# Substitutions in a nanobody directed at a TusA family sulfurtransferase

The target was a bacterial sulfurtransferase TusA family protein.

Target sequence: MSAPDRPGVTRRLDTRGSYCPRPVIDTDKAMRELAAGEVLEVLADDIGVKLDLPAWCRAHRQRLLAVEEEGRLIRVLIMKVGDSP

Starting nanobody, numbered sequentially rather than by an antibody scheme: EVQLVESGGGLVQPGGSLRLSCVGSGRGFSNYAVGWYRQAPGQEPEFLARIYPSGSTLYADSVKGRFTISRDLAKSTVYLQMDYLKPEDTAVYYCNAFNSRTLEEAWGQGTQVTVSS

Computed backbone of the complex, before any changes:
Amino acid sequence: MSAPDRPGVTRRLDTRGSYCPRPVIDTDKAMRELAAGEVLEVLADDIGVKLDLPAWCRAHRQRLLAVEEEGRLIRVLIMKVGDSP
Amino acid sequence: EVQLVESGGGLVQPGGSLRLSCVGSGRGFSNYAVGWYRQAPGQEPEFLARIYPSGSTLYADSVKGRFTISRDLAKSTVYLQMDYLKPEDTAVYYCNAFNSRTLEEAWGQGTQVTVSS
């Protein structure tokens, strides 16, 4: 088993190796494909993601559940909210 | 559409300072996060710093403590103050603007910084 899945995660998006704004653009695309209540896990190693994804969540009124760091790995959990403003 | 113009690059001796400017034009520039990147020949682009509409800032570890990003909203300008410059800082410096809501992105043309005696 290579990497354990988190409970409650619907989809995992791996953006490691890419730079801002690519992780944010890919997150937006993935989130558009989710239904309300579903959770996206974003994996990144671009330090900018720590502020970029919270900013994206605010702008799109999606629910940021977590921003976690382990070494260079950044893991962001975002829950899809059904209505956009 | 937002357009960006960098200026302030040039030749500076080791230990010196430079201030780069990124002037944004176009509607809604204040809603963009603006960042600085650099690229030396034969190397991958390197993120340096970003300032967000909220005023929050982010720095790469490689430049923390030496570089400072700031924003003057009235002048539609983002600055990168670079202190204690080293030959390793030699590169073309680019500013980038990104709007998290619209996903619109713009890049400047770049400005050369050369640190050499």
């Amino acid at each position: 088993m290579s990497a354990p899945d988190r409970p409650g995660v619907t989809r995992r998006l791996d953006t490691r190796g890419s730079y801002c704004p690519r992780p944010v653009i890919d997150t937006d695309k993935a989130m558009r494909e989710l239904a309300a209540g579903e959770v996206l896990e974003v994996l990144a190693d671009d330090i900018g993601v720590k502020l970029d994804l919270p900013a994206w969540c605010r702008a799109h009124r999606q629910r940021l559940l977590a921003v976690e760091e382990e070494g260079r790995l950044i893991r962001v959990l975002i829950m899809k909210v059904g209505d956009s403003p | 559409e937002v357009q960006l113009v960098e200026s302030g690059g040039g030749l500076v001796q080791p230990g010196g300072s430079l201030r780069l400017s990124c002037v944004g034009s176009g509607r809604g520039f204040s809603n963009y996060a603006v960042g600085w990147y650099r690229q030396a020949p034969g190397q991958e682009p390197e993120f340096l710093a970003r300032i967000y509409p909220s005023g929050s800032t982010l720095y790469a570890d490689s430049v923390k403590g030496r570089f400072t990003i700031s924003r003057d909203l009235a002048k539609s300008t983002v600055y990168l103050q670079m202190d204690y410059l080293k030959p390793e800082d030699t590169a073309v410096y680019y500013c980038n603007a990104f709007n998290s809501r619209t996903l619109e992105e713009a890049w400047g043309q770049g400005t050369q910084v050369t640190v050499s005696s």

All structures and binding outcomes reported here were computed, not measured.

## 1. Phe98Ile and Arg101Lys

Incorporating Phe98Ile and Arg101Lys into the starting nanobody was predicted to reduce affinity greatly. Binder Phe98 had rested against target Pro21, Val24 and Ile25, and the Arg101 backbone had hydrogen-bonded to target His60. The mutant could not be placed reliably, leaving the cause unresolved. The starting sequence remained the working design.

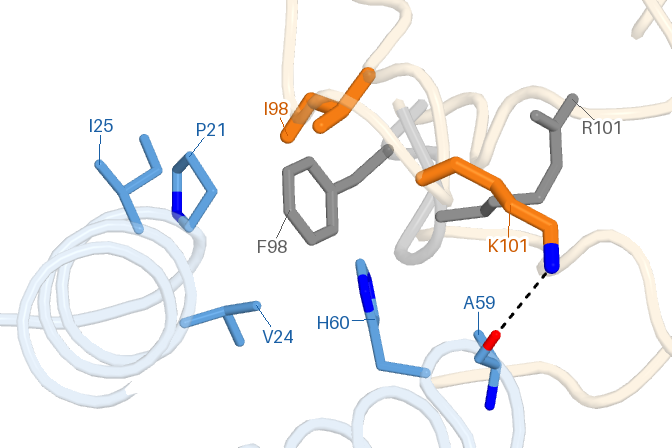
Phe98Ile and Arg101Lys near target Pro21, Val24, Ile25 and His60, with old side chains gray, new ones orange and target residues blue. Each close-up shows one of several predicted models, with close polar atoms joined by dashes; some don't hold up in repeat predictions, and the text doesn't count them.

## 2. Arg101Tyr

Carrying Arg101Tyr, the binder formed a predicted interaction that roughly matched that of the working design. Tyrosine gained contact with target Ala59 but lacked the backbone hydrogen bond to His60, possibly an even trade. It was not retained.

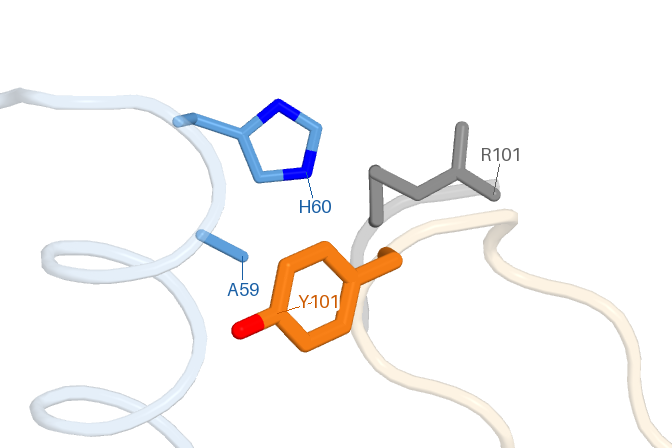
Arg101Tyr beside target Ala59 and His60.

## 3. Arg101Ile

Arg101Ile was expected to leave complex formation essentially unaffected. Isoleucine touched target Ala59 and kept the backbone bond to His60, suggesting that this side chain mattered little. Arg101 stayed.

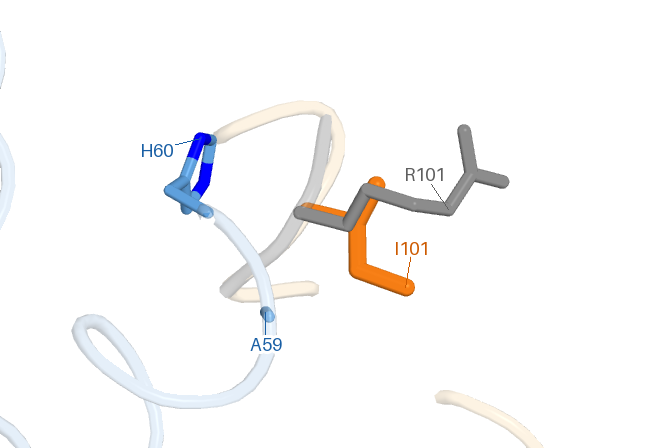
Arg101Ile beside target Ala59 and His60.

## 4. Ser100Leu

Relative to the working design, Ser100Leu strengthened the modelled association. Serine, in CDR3, had offered only a backbone hydrogen bond to target His60. Leucine preserved it and reached target Val24, Ala55 and Trp56. Covering this nonpolar helical surface probably outweighed two losses: the bond from binder Tyr37 to the target Cys20 backbone, and the contact of binder Leu58 with target Ile47. The substitution was carried forward.

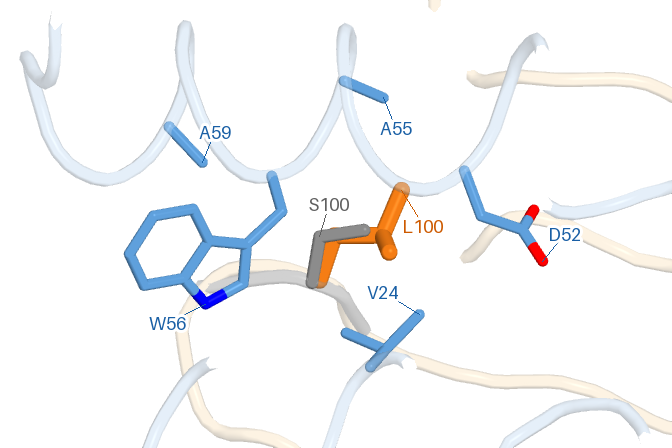
Ser100Leu among target Val24, Ala55 and Trp56.

## 5. Ser56Thr and Phe98Leu

Incorporating Ser56Thr and Phe98Leu was predicted to boost affinity greatly. Thr56 grazed target Leu51, whereas serine had made no lasting contact. Leu98 stayed against target Pro21 and Val24 but exchanged Ile25 for Cys20. Binder Tyr37 gained packing and a hydrogen bond with target Asp46, and binder Arg50 settled against target Asp52, although binder Leu100 left target Trp56.

The smaller residue at 98 may have allowed closer seating, but neither substitution was tested alone. Both entered the working design.

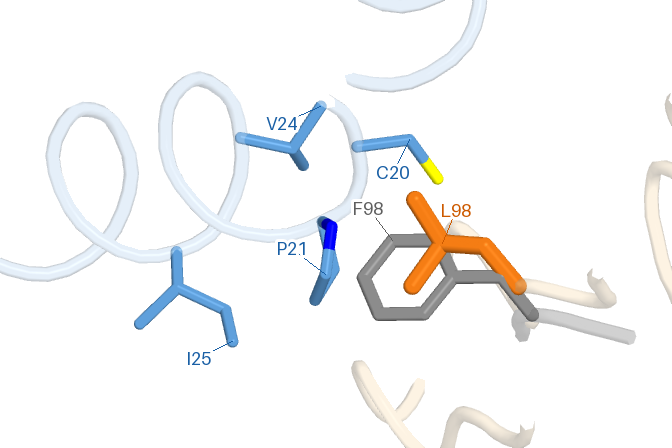
Phe98Leu near target Cys20, Pro21, Val24 and Ile25.

## 6. Leu58Phe

With Leu58Phe, the computed interaction was far weaker than that of the working design. The ring met the same target residues as leucine: Ile47, Gly48 and Leu51. However, binder Tyr52 lost its bond to the target Gly48 backbone, and binder Tyr37 and Asn96 lost packing against target Asp46 and Cys20, respectively. Although Tyr37 gained a bond to the Cys20 backbone, the added bulk probably disturbed the wider fit. Leu58 was kept.

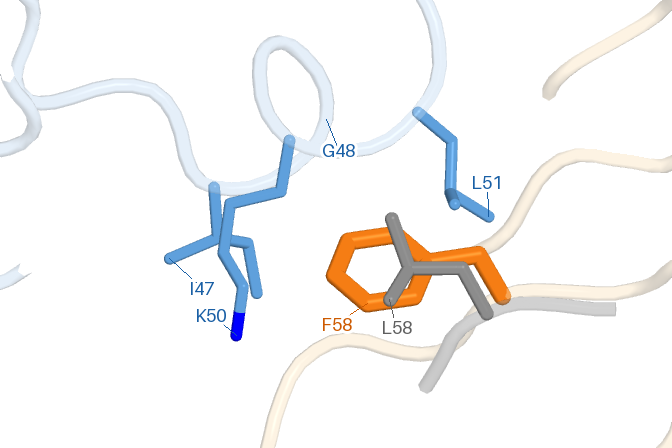
Leu58Phe beside target Ile47, Gly48 and Leu51.

## 7. Leu58Val

Leu58Val was expected to disfavor complex formation strongly. Valine touched target Leu51 but was apparently too short to reach Ile47 and Gly48. Binder Tyr37 and Asn96 again lost packing, and the mutant was discarded.

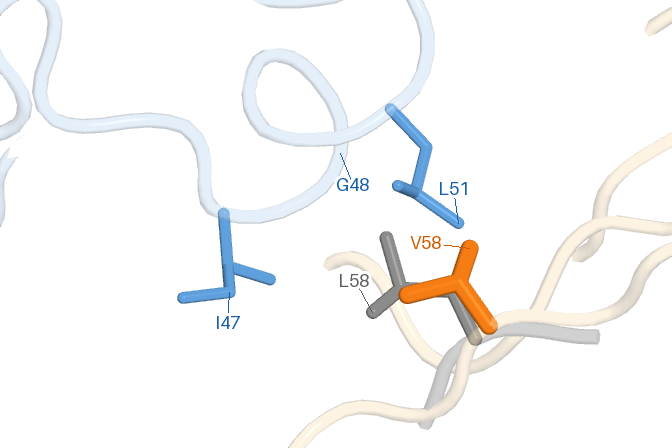
Leu58Val beside target Ile47, Gly48 and Leu51.

## 8. Leu58Asn and Leu98Gly

Relative to the working design, Leu58Asn with Leu98Gly greatly weakened the predicted association. No dependable binding arrangement emerged. A polar amide and a missing side chain plausibly uncovered the nonpolar patches around target Ile47 and Pro21, respectively. Neither was adopted.

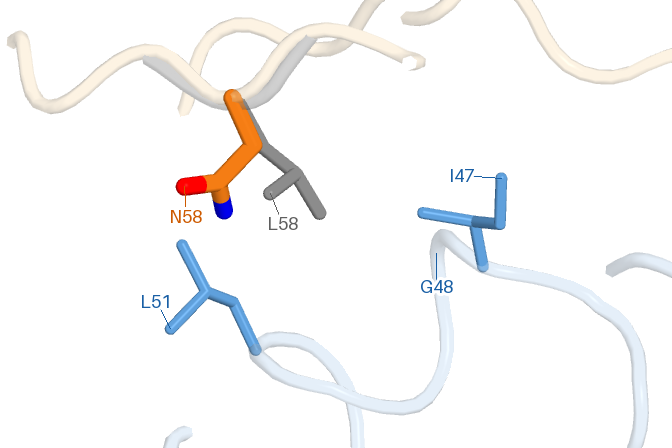
Leu58Asn superimposed on the earlier design's pose, near target Ile47, Gly48 and Leu51.

## 9. Tyr52Val

Incorporating Tyr52Val was predicted to reduce affinity sharply. This CDR2 tyrosine had lain against target Leu51 and Asp52, hydrogen-bonding to the Asp52 side chain and the Gly48 and Asp52 backbones. Valine only touched target Leu51 and Ala55. New nonpolar contacts elsewhere apparently could not replace the polar bonds, and Tyr52 stayed.

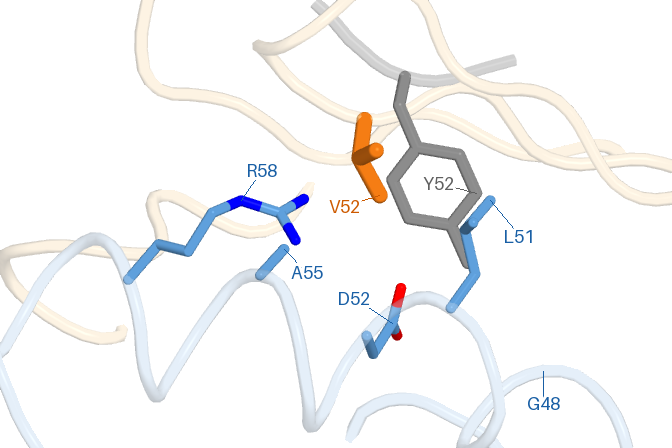
Tyr52Val among target Gly48, Leu51, Asp52 and Ala55.

## 10. Arg50Tyr

Carrying Arg50Tyr, the binder formed a much weaker predicted interaction than the working design. Arginine had contacted target Cys20 and made a salt bridge with Asp52. The mutant's placement was uncertain, but loss of this charge pair was a likely cause. Arg50 was kept.

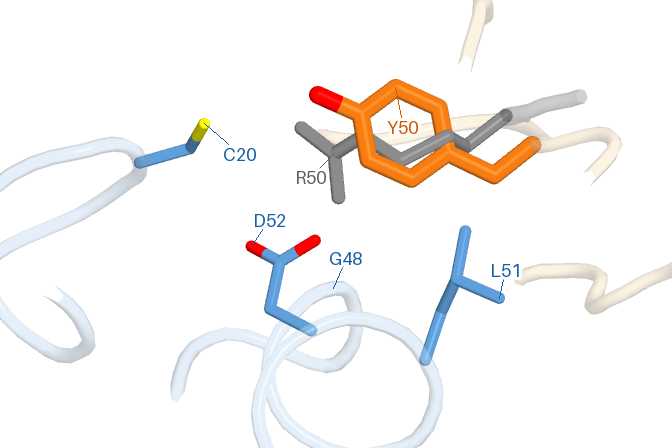
Arg50Tyr near target Cys20 and Asp52.

## 11. Leu58Tyr

Leu58Tyr was expected to disfavor complex formation markedly. Tyrosine kept target Ile47 and Leu51, lost Gly48, and gained packing and a hydrogen bond with target Lys50. Meanwhile, binder Tyr52 lost its bond to target Gly48, and binder Asn96 and Leu98 left target Cys20. As with phenylalanine, the ring seemed to fit at the expense of other contacts. It was rejected.

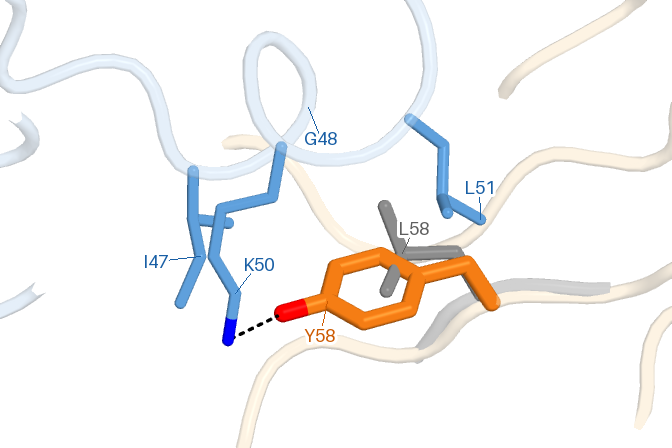
Leu58Tyr beside target Ile47, Lys50 and Leu51.

## 12. Leu100Ile

Compared with the working design, Leu100Ile greatly weakened the modelled association. Isoleucine touched target Ala55 and Trp56 but lost Val24, Asp52 and the backbone bond to His60. Branching next to the backbone probably suited this site poorly despite the unchanged size. Leu100 remained.

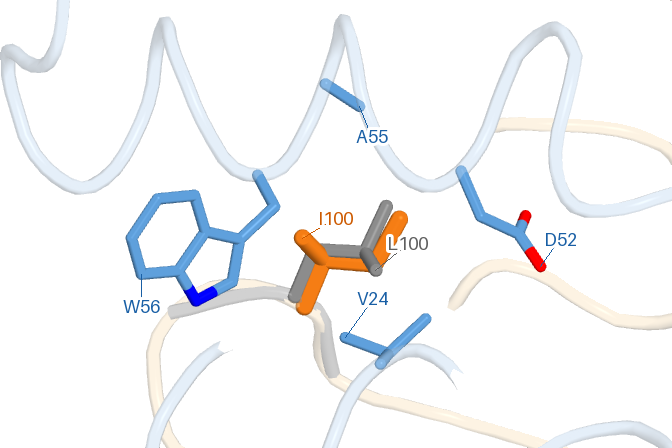
Leu100Ile among target Val24, Asp52, Ala55 and Trp56.

## 13. Gly28Ser, Tyr52His and Glu105Asp

Incorporating Gly28Ser, Tyr52His and Glu105Asp was predicted to boost affinity. Binder position 28 made no persistent contact before or after, and Asp105 touched target Pro21 as glutamate had. His52 gave up tyrosine's bonds to the target backbone but still lay against target Leu51 and Asp52 and bonded to the Asp52 side chain.

Binder Trp107 gained a bond to the target Cys20 backbone, and binder Thr56 and Leu100 settled against target Leu51 and Trp56, respectively, while binder Leu58 left target Gly48. No single substitution could be credited, and all three were carried forward.

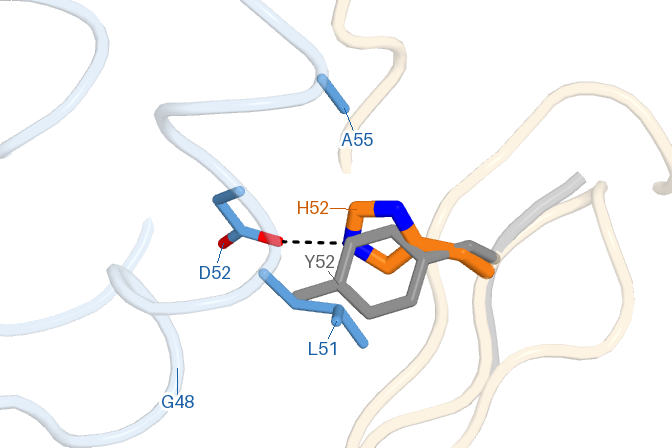
Tyr52His near target Gly48, Leu51 and Asp52.

## 14. Leu58Trp, Leu103Gly and Asp105Met

With Leu58Trp, Leu103Gly and Asp105Met, the computed interaction was far weaker than that of the working design. The complex could not be modelled with confidence. Crowding near target Ile47 and Leu51, removal of the side chain touching target Asp28, or altered contact with target Pro21 could each have contributed. None was kept.

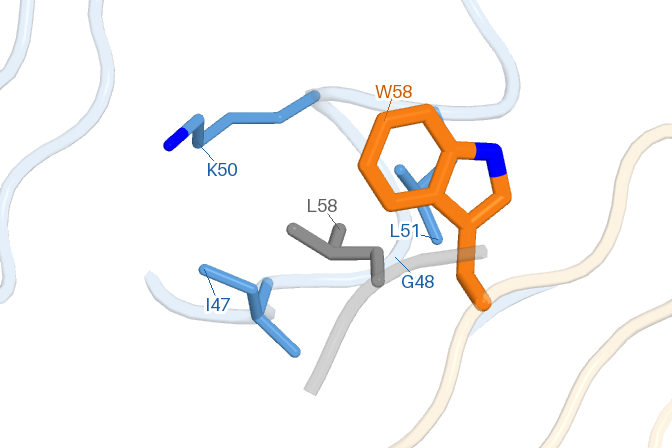
Leu58Trp beside target Ile47, Gly48, Lys50 and Leu51.

## 15. Thr56Val and Leu100Phe

Thr56Val with Leu100Phe was expected to disfavor complex formation. Val56 preserved the contact with target Leu51. Phe100 kept most of leucine's contacts but lost target Trp56, and neighboring binder Arg101 lost its backbone bond to target His60. The ring may have shifted the loop, though its effect was not isolated. The working design was unchanged.

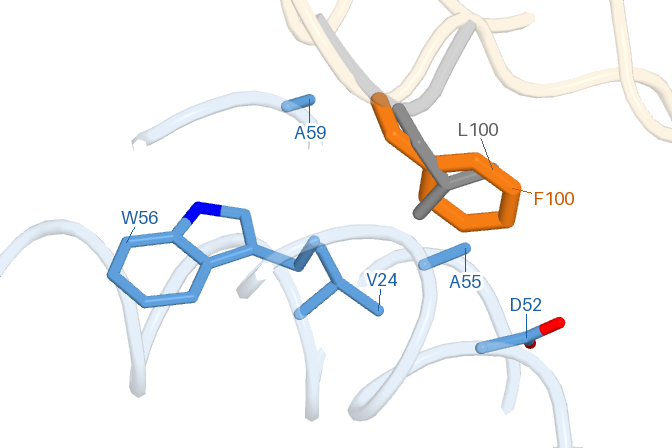
Leu100Phe among target Val24, Ala55 and Trp56.

## 16. Leu100Val, Leu103Asp and Asp105Asn

Relative to the working design, Leu100Val, Leu103Asp and Asp105Asn greatly weakened the predicted association. Val100 retained only target Ala55. Asp103 hydrogen-bonded to target Trp56 and His60 but brought negative charge close to target Asp28, which leucine had covered. Asn105 still touched target Pro21. Lost packing and charge repulsion were both plausible causes, and the mutant was dropped.

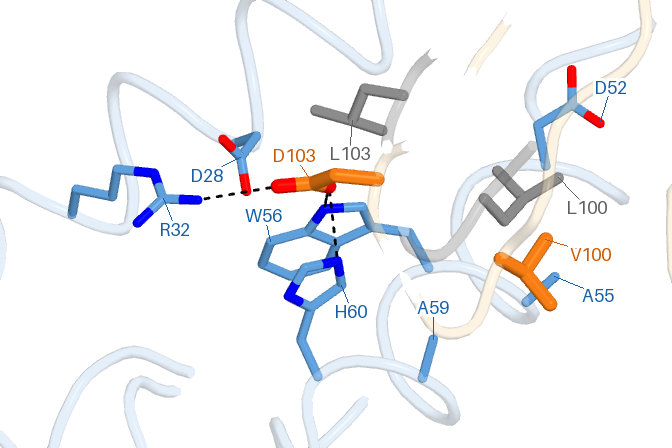
Leu100Val and Leu103Asp near target Asp28, Ala55, Trp56 and His60.

## 17. Arg50Lys, Leu98Tyr and Arg101Tyr

Incorporating Arg50Lys, Leu98Tyr and Arg101Tyr was predicted to reduce affinity greatly. Lysine maintained the salt bridge to target Asp52, Tyr98 added a hydrogen bond to that residue, and Tyr101 reached target Ala59. These local contacts did not explain the result. Framework losses may have mattered, as binder Tyr37 lost packing against target Cys20 and Asp46, and binder Phe47 left target Gly48. The substitutions were not retained.

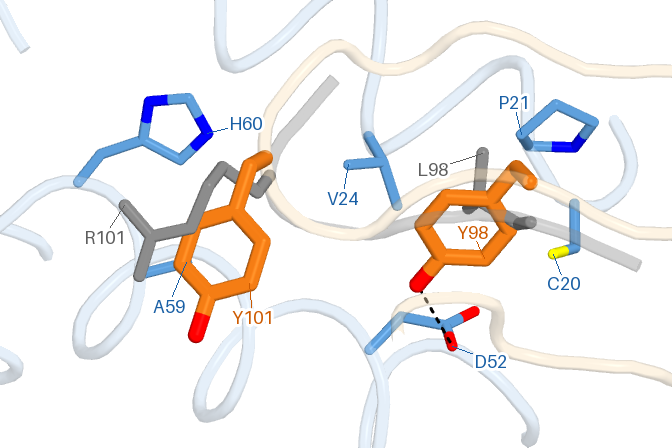
Leu98Tyr and Arg101Tyr near target Cys20, Pro21, Asp52 and Ala59.

## 18. His52Phe, Leu98His and Leu100Trp

Carrying His52Phe, Leu98His and Leu100Trp, the binder formed a far weaker predicted interaction than the working design. Its orientation was unresolved, so explanations were tentative. Phenylalanine could not reproduce the hydrogen bond to target Asp52, histidine put polarity where leucine had met target Pro21 and Val24, and tryptophan may have crowded target Ala55 and Trp56. The mutant was set aside.

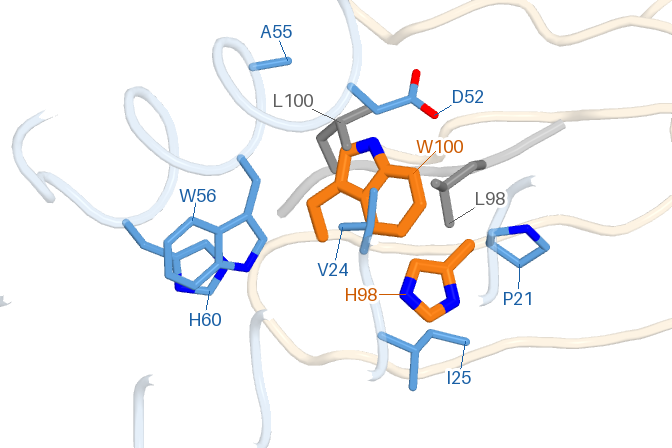
Leu100Trp and Leu98His near target Pro21, Val24, Ala55 and Trp56.

## Final design and target preferences

The best design was mutant 13, which carried Gly28Ser, Tyr52His, Ser56Thr, Phe98Leu, Ser100Leu and Glu105Asp. It was predicted to bind far better than the starting nanobody, with a confidently modelled interface.

Final sequence: EVQLVESGGGLVQPGGSLRLSCVGSGRSFSNYAVGWYRQAPGQEPEFLARIHPSGTTLYADSVKGRFTISRDLAKSTVYLQMDYLKPEDTAVYYCNALNLRTLEDAWGQGTQVTVSS

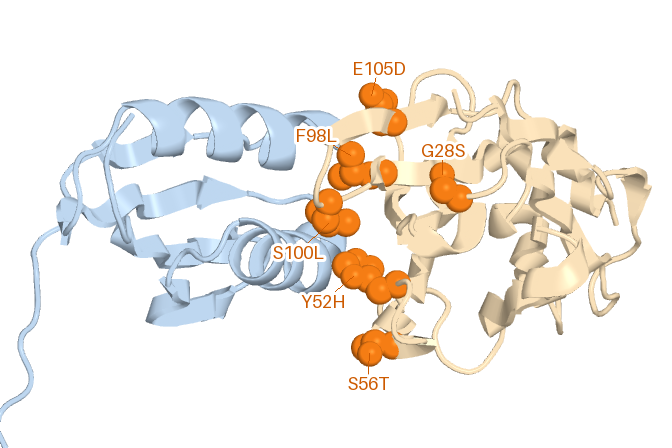
The final complex, with the target pale blue, the binder pale orange and side chains differing from the start as orange spheres.

The predictions favored leucine at three binder positions: 58 against target Ile47 and Leu51, 98 against target Cys20, Pro21 and Val24, and 100 against target Val24, Asp52, Ala55 and Trp56. They also favored pairing target Asp52 with binder Arg50 and a hydrogen-bonding ring, histidine or tyrosine, at binder position 52. Framework Tyr37 and Trp107 covered target Tyr19 and Cys20, framework Phe47 met target Ile47, and the CDR3 backbone bonded to target His60. Binder position 101 tolerated different side chains.

The predictions disfavored aromatic or shorter residues at binder position 58, branching near the backbone at 100, and removal of the polar partners of target Asp52. Aromatics at 100 and an acid facing target Asp28 also appeared unfavorable, although they were tested only in combinations. Overall, the predictions favored side chains that preserved the fit of the whole interface over those that added a local contact while disturbing others.